# Minibinder design against an HTH lacI-type domain-containing protein

The target was a bacterial HTH lacI-type domain-containing protein.

Target sequence: MAATIRSIAAAANVSRGTVDKVLNDRPGVSREVRERVQKIAAEMGYKPNLAGKSLALQKKPLRIGVIILDKNDPFFQDVYAGVKKAAQELKGFGMVVECCVMDHVSVPEQLRCIRELYSKNIVALVLSPLDEAVIRTELNQLAAENIKIVTCNTDIAGVERLCFIGQDLKKSGRVAGDLIGKLLPDGGNVLIITGPEKINALQERIAGFEEIIAGKYPEIKVAAILKNINDNATSYRQTREALQRLDSCNAVYITGRGIGGAGKAVRDIGAGRIKFVCFDKIPETVELIKMGIVDFTITQEPFMQGYLPLKILFDYLFLDKLPAKKQIYTRLEIRTKENIAD

Starting minibinder: EREAVLEIVKDFLGRDTYDDMKAGLVSEDEMVEYLSVLAKFIRRQAYTASADYPGYDSLLSEAEVEIAKEIASELISGVLSPEAAAEVLAYMD

Predicted complex (target, then binder):
């Protein structure tokens, strides 16, 4: 005989409404009645439905932590917009999103955010992890306490995580390499501009680029790689120096930030002769495409990188549904002057 | 199919609670609470059904969401007063 709210009510000699309040952890029932109903429900093997689960969670919410990597980056501002939309939807099911927004890409800042969110009794964490041993250790400590980790945008090896949501990063590097190859039919020299090694996404983009160049475009050579570039002032200075130093440079490939600085350097030294491929639809890439300095930018759906991690966590926490795969790839689009406004 | 989607709705509400609602054995306040959660759940499925991404597997297809809205609307209108039904139905907009 299956346990029902009505059969429990009969066994406990209380109203159906009283049993419903007890089983959904709602107020308005004395301690003695609550304990009696709980005991009878357990003895009868009662299992709550999803509607009851939601009502109970609305009284005692689950907390989900989110770390936004860089508040000053328009890409992560769009990620944050996706997080806010998903967070608003989760409120109806008793799931509260707690955000920690980093001022800049910094391991100490990310550690601070992880510890701050942990102190709020989160059951899950969404972040773009910096690939450093101390971050890996912290994340694995959270995972050992059964806090579910979802990564987005960039990933980290050696962490037990539920899912990664973002671009197929190595493929995006291969796409960029194929674009450069088509832009340089007679070969040439490429300057690569990349950011900190702790952002694994940028390393994947280089690996994919080099794979295609070596395999399909042997007449193209990587003349130099500018490393640890994550701002426009440094990017301008170092790109200008490199373009003046190199015998020839036919293309610039930038994996991450500093796009405005690199674009200014290309314009100042040799606009029109240097091909330029970068990532994202942000104000500086839109401007540079319209000026004819950037030939292609590759987009990766930042809004969905904020929205989908929380959808995956809703499915897991509320529906007991694991994601079908450990990664969900956002769309990869190539934008030119003709479709940048789309 | 409609029958498969109806089973999902019954499982969401709890089969005993669904049957009790249909039999008039649940207070209107309690029905509003349960049916409001159902309406919000279906609306959320509509958002995810329209976001077609490789590697993401939605619970309900776009067609199944429309069937679920239909089933929920019939239940809501059938068991609640007109005023309460209007309030709950608004959550699916």
């Amino acid at each position: 005989m299956a346990a029902t709210i009505r059969s429990i009510a009969a066994a406990a000699n209380v109203s159906r409404g009283t049993v419903d309040k007890v089983l959904n952890d709602r107020p308005g029932v004395s301690r003695e009645v609550r304990e009696r109903v709980q005991k009878i429900a357990a003895e009868m093997g009662y299992k709550p439905n999803l509607a009851g689960k939601s009502l109970a969670l609305q009284k005692k919410p689950l907390r989900i932590g989110v770390i936004i990597l860089d508040k000053n980056d328009p890409f992560f501002q769009d990620v944050y917009a996706g997080v806010k939309k998903a967070a608003q939807e989760l409120k109806g099911f008793g799931m509260v999103v707690e955000c920690c927004v980093m001022d800049h890409v910094s391991v100490p800042e990310q550690l601070r955010c992880i510890r701050e969110l942990y102190s709020k009794n989160i059951v899950a964490l969404v972040l773009s992890p910096l690939d450093e041993a101390v971050i890996r250790t912290e994340l694995n400590q959270l995972a050992a306490e059964n806090i579910k980790i979802v990564t987005c945008n960039t990933d980290i090896a050696g962490v037990e995580r539920l899912c990664f949501i973002g671009q197929d990063l190595k493929k995006s590097g291969r796409v960029a390499g194929d674009l450069i190859g088509k832009l340089l039919p007679d070969g040439g020299n490429v300057l690569i501009i990349t950011g900190p090694e702790k952002i694994n996404a940028l390393q994947e983009r280089i690996a994919g680029f080099e794979e295609i160049i070596a395999g399909k475009y042997p007449e193209i050579k990587v003349a130099a790689i500018l490393k640890n570039i994550n701002d426009n002032a440094t990017s301008y200075r170092q790109t200008r120096e490199a373009l003046q130093r190199l015998d020839s440079c036919n293309a610039v490939y930038i994996t991450g930030r500093g796009i405005g600085g690199a674009g200014k350097a290309v314009r100042d030294i040799g606009a029109g002769r240097i091909k330029f491929v970068c990532f994202d639809k942000i104000p500086e890439t839109v401007e540079l495409i319209k000026m004819g300095i950037v030939d292609f930018t590759i987009t990766q759906e930042p809004f969905m990188q904020g929205y989908l991690p929380l959808k995956i966590l809703f499915d897991y926490l509320f529906l007991d549904k694991l994601p079908a795969k450990k990664q969900i790839y956002t769309r990869l689009e190539i934008r030119t002057k003709e479709n940048i406004a789309d | 199919e409609r029958e498969a989607v109806l089973e999902i709705v019954k499982d969401f509400l709890g089969r005993d609670t669904y049957d009790d609602m249909k039999a008039g054995l649940v207070s209107e306040d309690e029905m509003v609470e349960y049916l409001s959660v159902l309406a919000k759940f279906i609306r959320r499925q509509a958002y995810t059904a329209s976001a077609d991404y490789p590697g993401y597997d939605s619970l309900l297809s776009e067609a199944e969401v429309e069937i679920a809205k239909e089933i929920a609307s019939e239940l809501i209108s059938g068991v609640l007063s007109p005023e309460a039904a209007a309030e709950v139905l608004a959550y699916m907009d």

Nothing was measured in the lab; all structures and effects on binding were computational predictions.

## The loop after helix 3 and the helix itself

Round 1 changed S to N at binder position 58, and the prediction was affinity-enhancing. Both versions of this loop residue only grazed target K321, so local contacts did not explain the gain. Elsewhere, binder Y47 moved from target E89 to Y307, and binder F12 lost contact with target F318. N58 entered the running best.

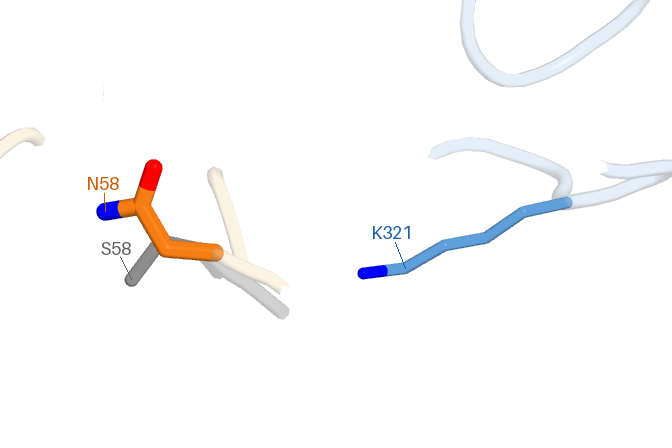
S to N at position 58 beside target K321, with the old side chain gray, the new one orange and the target blue. Only one of the repeated predictions is pictured each time, with dashes for its possible hydrogen bonds; the description keeps to bonds found in a majority of the models.

Round 2 examined Y to H at position 34, D to G at 52 and L to V at 59. Predicted binding was greatly diminished, and the set was dropped. In helix 3, H34 still lay against target A51 and L55 but lacked the tyrosine's hydrogen bonds to target D20 and N24. The new loop residues, G52 and V59, hardly reached the target. This round alone could not apportion the loss.

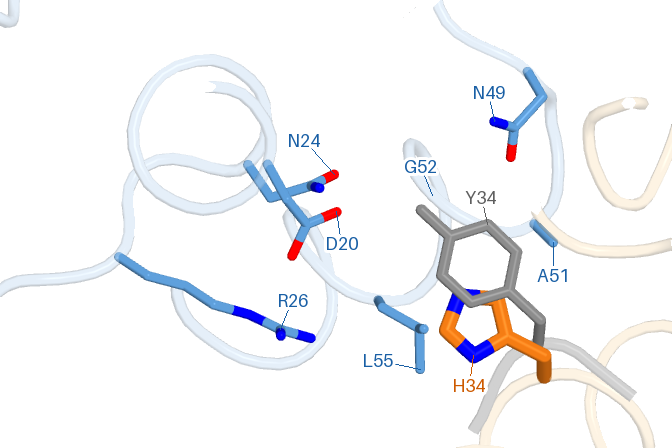
Y to H at position 34, with target D20, N24, A51 and L55.

Round 3 introduced Y to Q at position 53, and the result was a decline in modelled binding. The loop tyrosine had hydrogen-bonded to target E301 and rested on M304, L308 and T330. Glutamine kept only L308, suggesting that this partly nonpolar patch needed a broad side chain. Y53 stayed.

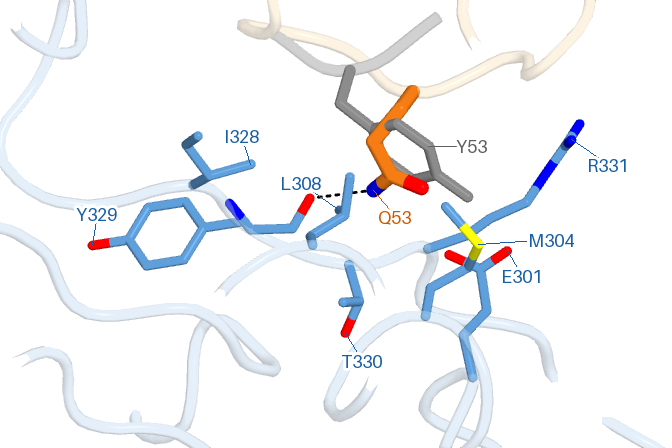
Y to Q at position 53, with target E301, M304, L308 and T330.

## Contacts with the target's N-terminal region

Round 4 paired D to E at position 16 with T to V at 17, both in helix 2, and was predicted to reduce affinity. E16 hydrogen-bonded to the backbone of target I5 and R6 but gave up the aspartate's contact with T4. Valine, having no hydroxyl, lost the threonine's hydrogen bond to target R16. Either change could have been responsible, and neither was kept.

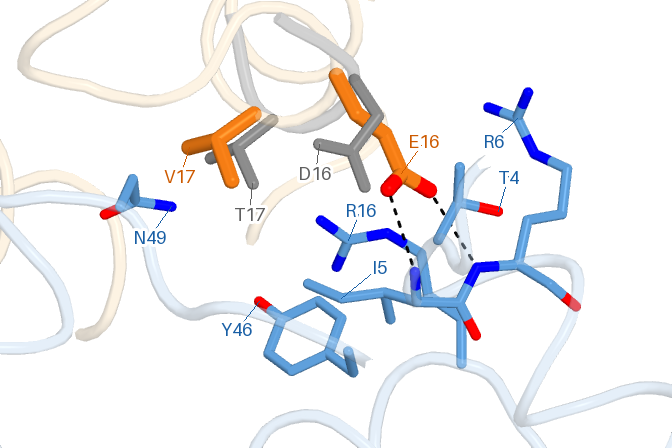
D to E at position 16 and T to V at 17, with target T4, I5, R6 and R16.

Round 5 examined Y to H at position 34 alone. Computed binding fell sharply, so Y34 remained. Histidine again missed target D20 and N24, and its more polar ring may have sat poorly against nonpolar target A51 and L55. This change was probably enough to explain round 2.

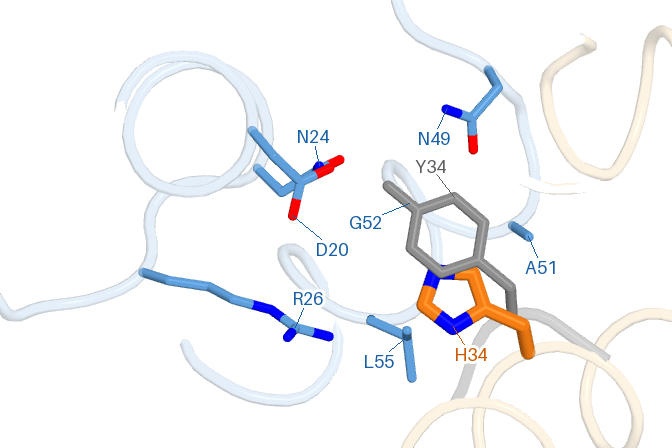
Y to H at position 34 on its own, with target D20, N24, A51 and L55.

Round 6 introduced L to E at position 13 in helix 1, bringing a large decline in predicted binding. The backbone hydrogen bond to target N49 survived, but binder E30 lost its salt bridge to target R16. Later rounds tolerated losing that bridge, so the contacts left the drop unexplained. A charge may have disturbed the binder's own packing. L13 was retained.

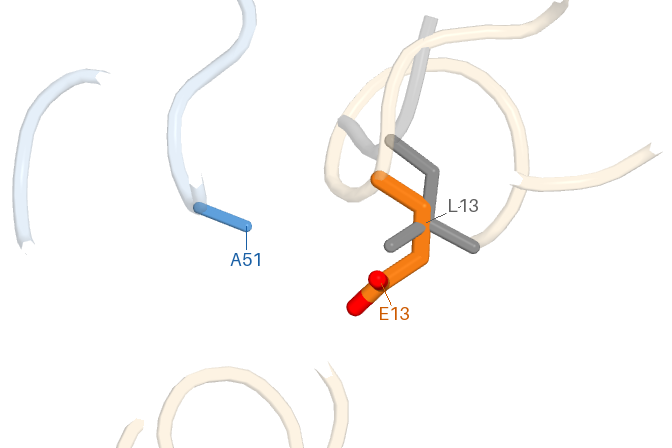
L to E at position 13, near target A51.

## Helix 3 and its flanking contacts

Round 7 combined R to M at position 44 with D to G at 52, and the prediction was strongly affinity-enhancing. R44 had formed a salt bridge with target E89 but sat near the like charge of K311. Methionine nestled among target E89, F93, K311 and F314, plausibly suiting the aromatic rings while relieving repulsion. The backbones of binder A51 and G52 gained hydrogen bonds to target R331, perhaps helped by glycine's flexibility. Both changes joined the running best, their separate shares unknown.

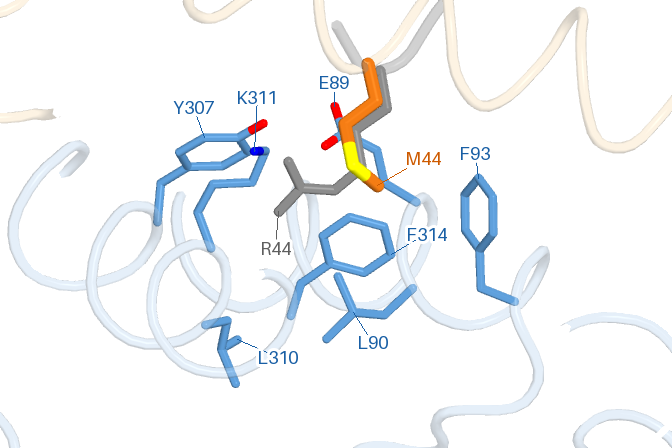
R to M at position 44, with target E89, F93, K311 and F314.

Round 8 examined D to N at binder position 20, and modelled binding was essentially unaffected. Neutralizing this helix 2 residue removed its salt bridges to target R6 and R16, which apparently contributed little overall. The aspartate stayed.

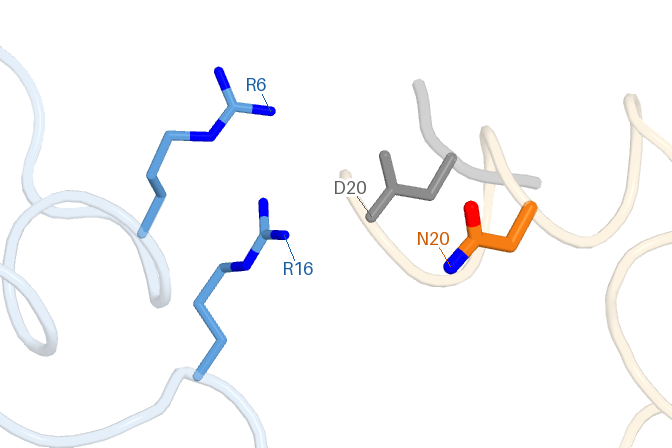
D to N at binder position 20, with target R6 and R16.

Round 9 introduced Y to L at position 34, V to L at 37 and K to Q at 40, with no clear shift in predicted binding. L34 lost the hydrogen bond to target D20 and only brushed target A51 and L55, while L37 covered both. Q40 had little of the lysine's contact with target F93. The hydrogen bonding of Y34 thus seemed dispensable here, perhaps because the larger L37 compensated. None of these changes was adopted.

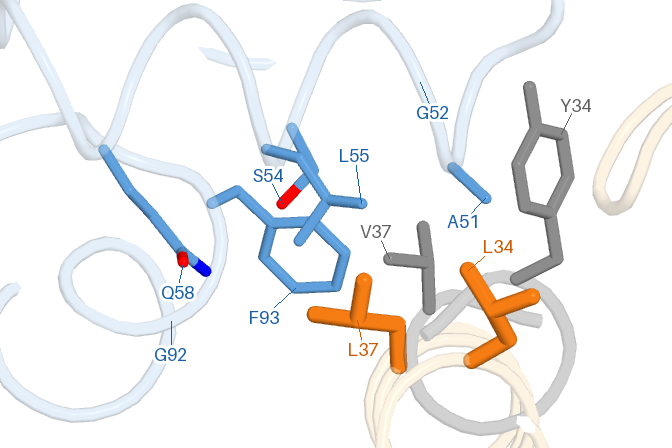
V to L at position 37 and Y to L at 34, with target A51, S54 and L55.

Round 10 changed Q to N at position 45, A to L at 51 and L to V at 59, a set computed to enhance affinity. N45 hydrogen-bonded to target K311, which glutamine had scarcely touched. L51 added nonpolar contact with target M304 and kept its backbone bond to R331. V59 settled against target L319 and K321, where leucine had only skimmed K321. No single change could be credited, and all three were carried forward.

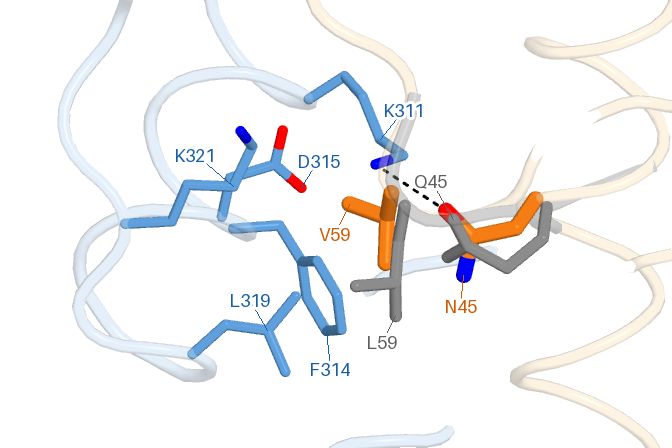
L to V at position 59 and Q to N at 45, with target K311, L319 and K321.

## The target's arginines and aromatic patch

Round 11 examined three loop changes: L to R at position 25, V to L at 26 and G to N at 52. Expected binding was about the same. R25 traded packing against target R6 for a place near the like charges of R6 and R16. L26 made no lasting contact, and N52 lost the backbone bond to target R331. A new salt bridge from binder D16 to target R6 may have offset these costs. The running best stood.

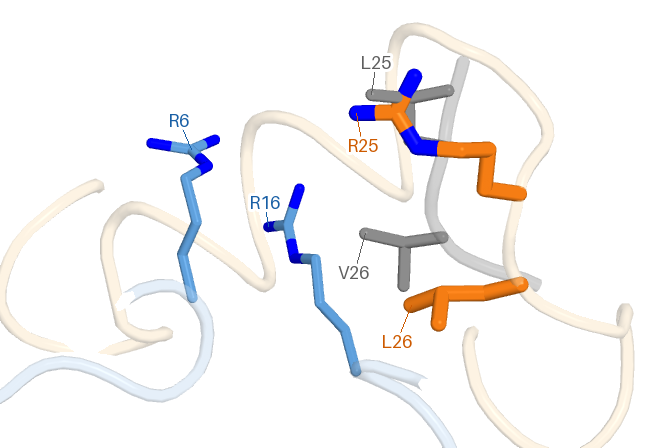
L to R at position 25 and V to L at 26, with target R6 and R16.

Round 12 introduced M to F at position 44 and produced no real shift in computed binding. Phenylalanine kept target E89, K311 and F314 and exchanged F93 for L90. The site appeared to accept either hydrophobic side chain, and M44 remained.

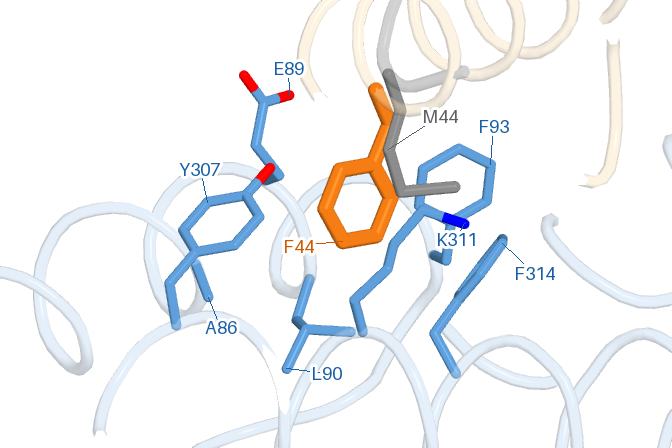
M to F at position 44, with target E89, L90, F93, K311 and F314.

Round 13 tested L to R at position 25 alone, and the prediction was affinity-neutral. The arginine left target R6 and lay near the positive R16, while binder D16 again paired with target R6. The leucine's packing seemed to matter little, though L25 stayed in the running best.

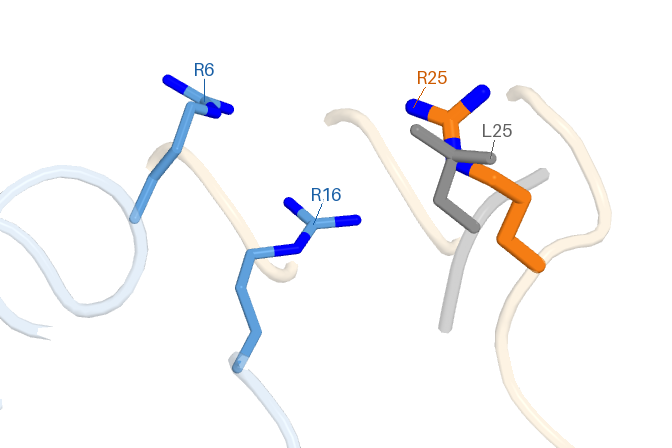
L to R at position 25, with target R6 and R16.

Round 14 examined G to T at position 14, D to V at 16 and V to D at 26. Predicted binding was diminished, and the pose shifted. Whereas D16 had met target T4 and the backbone of I5, V16 lay on target F93, F314 and F318. Binder T14 and D26 found no steady partners, and binder F12 lost its backbone hydrogen bonds to target L50 and A51. The new hydrophobic residue may have encouraged the shift, but it was not tested alone. The set was discarded.

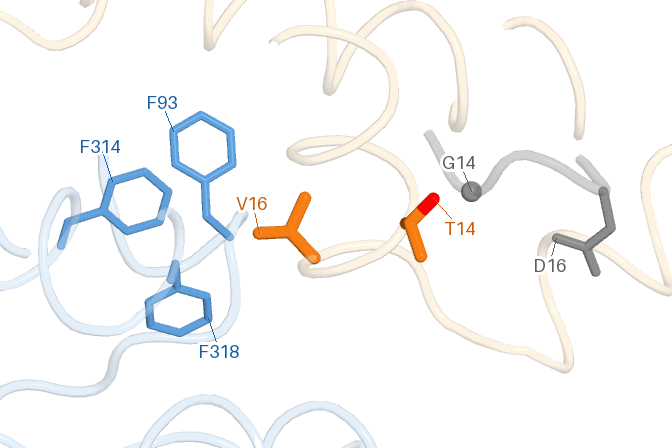
D to V at position 16 and G to T at 14, with target F93, F314 and F318 and the old binder overlaid on the new pose.

## What the target wanted from a binder

The best design came from round 10 and carried N58, M44, G52, N45, L51 and V59. It was predicted to bind far better than the start, through a confidently modelled interface.

Final sequence: EREAVLEIVKDFLGRDTYDDMKAGLVSEDEMVEYLSVLAKFIRMNAYTASLGYPGYDNVLSEAEVEIAKEIASELISGVLSPEAAAEVLAYMD

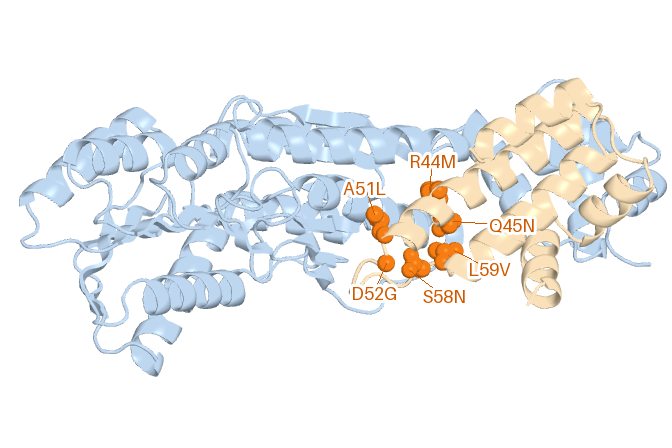
The final complex, with the target pale blue, the binder pale orange and side chains differing from the start as orange spheres.

The predictions favored a largely hydrophobic face on helix 3, with V37, F41 and M44 covering target L55, F93 and F314. Phenylalanine served about equally at 44. They also favored tyrosine at 53 against target E301, M304 and L308, and tyrosine over histidine at 34, where leucine was tolerated alongside L37 and Q40. Binder F12 and Y56 made extensive contacts but were never varied.

Around this core, the predictions favored N58 and, within combined changes, G52 beside target R331, polar N45 at K311, and nonpolar L51 and V59. They were largely indifferent to the substitutions tried at binder positions 20 and 25. They argued against histidine at 34, glutamate at 13, glutamine at 53, and both combinations that replaced D16.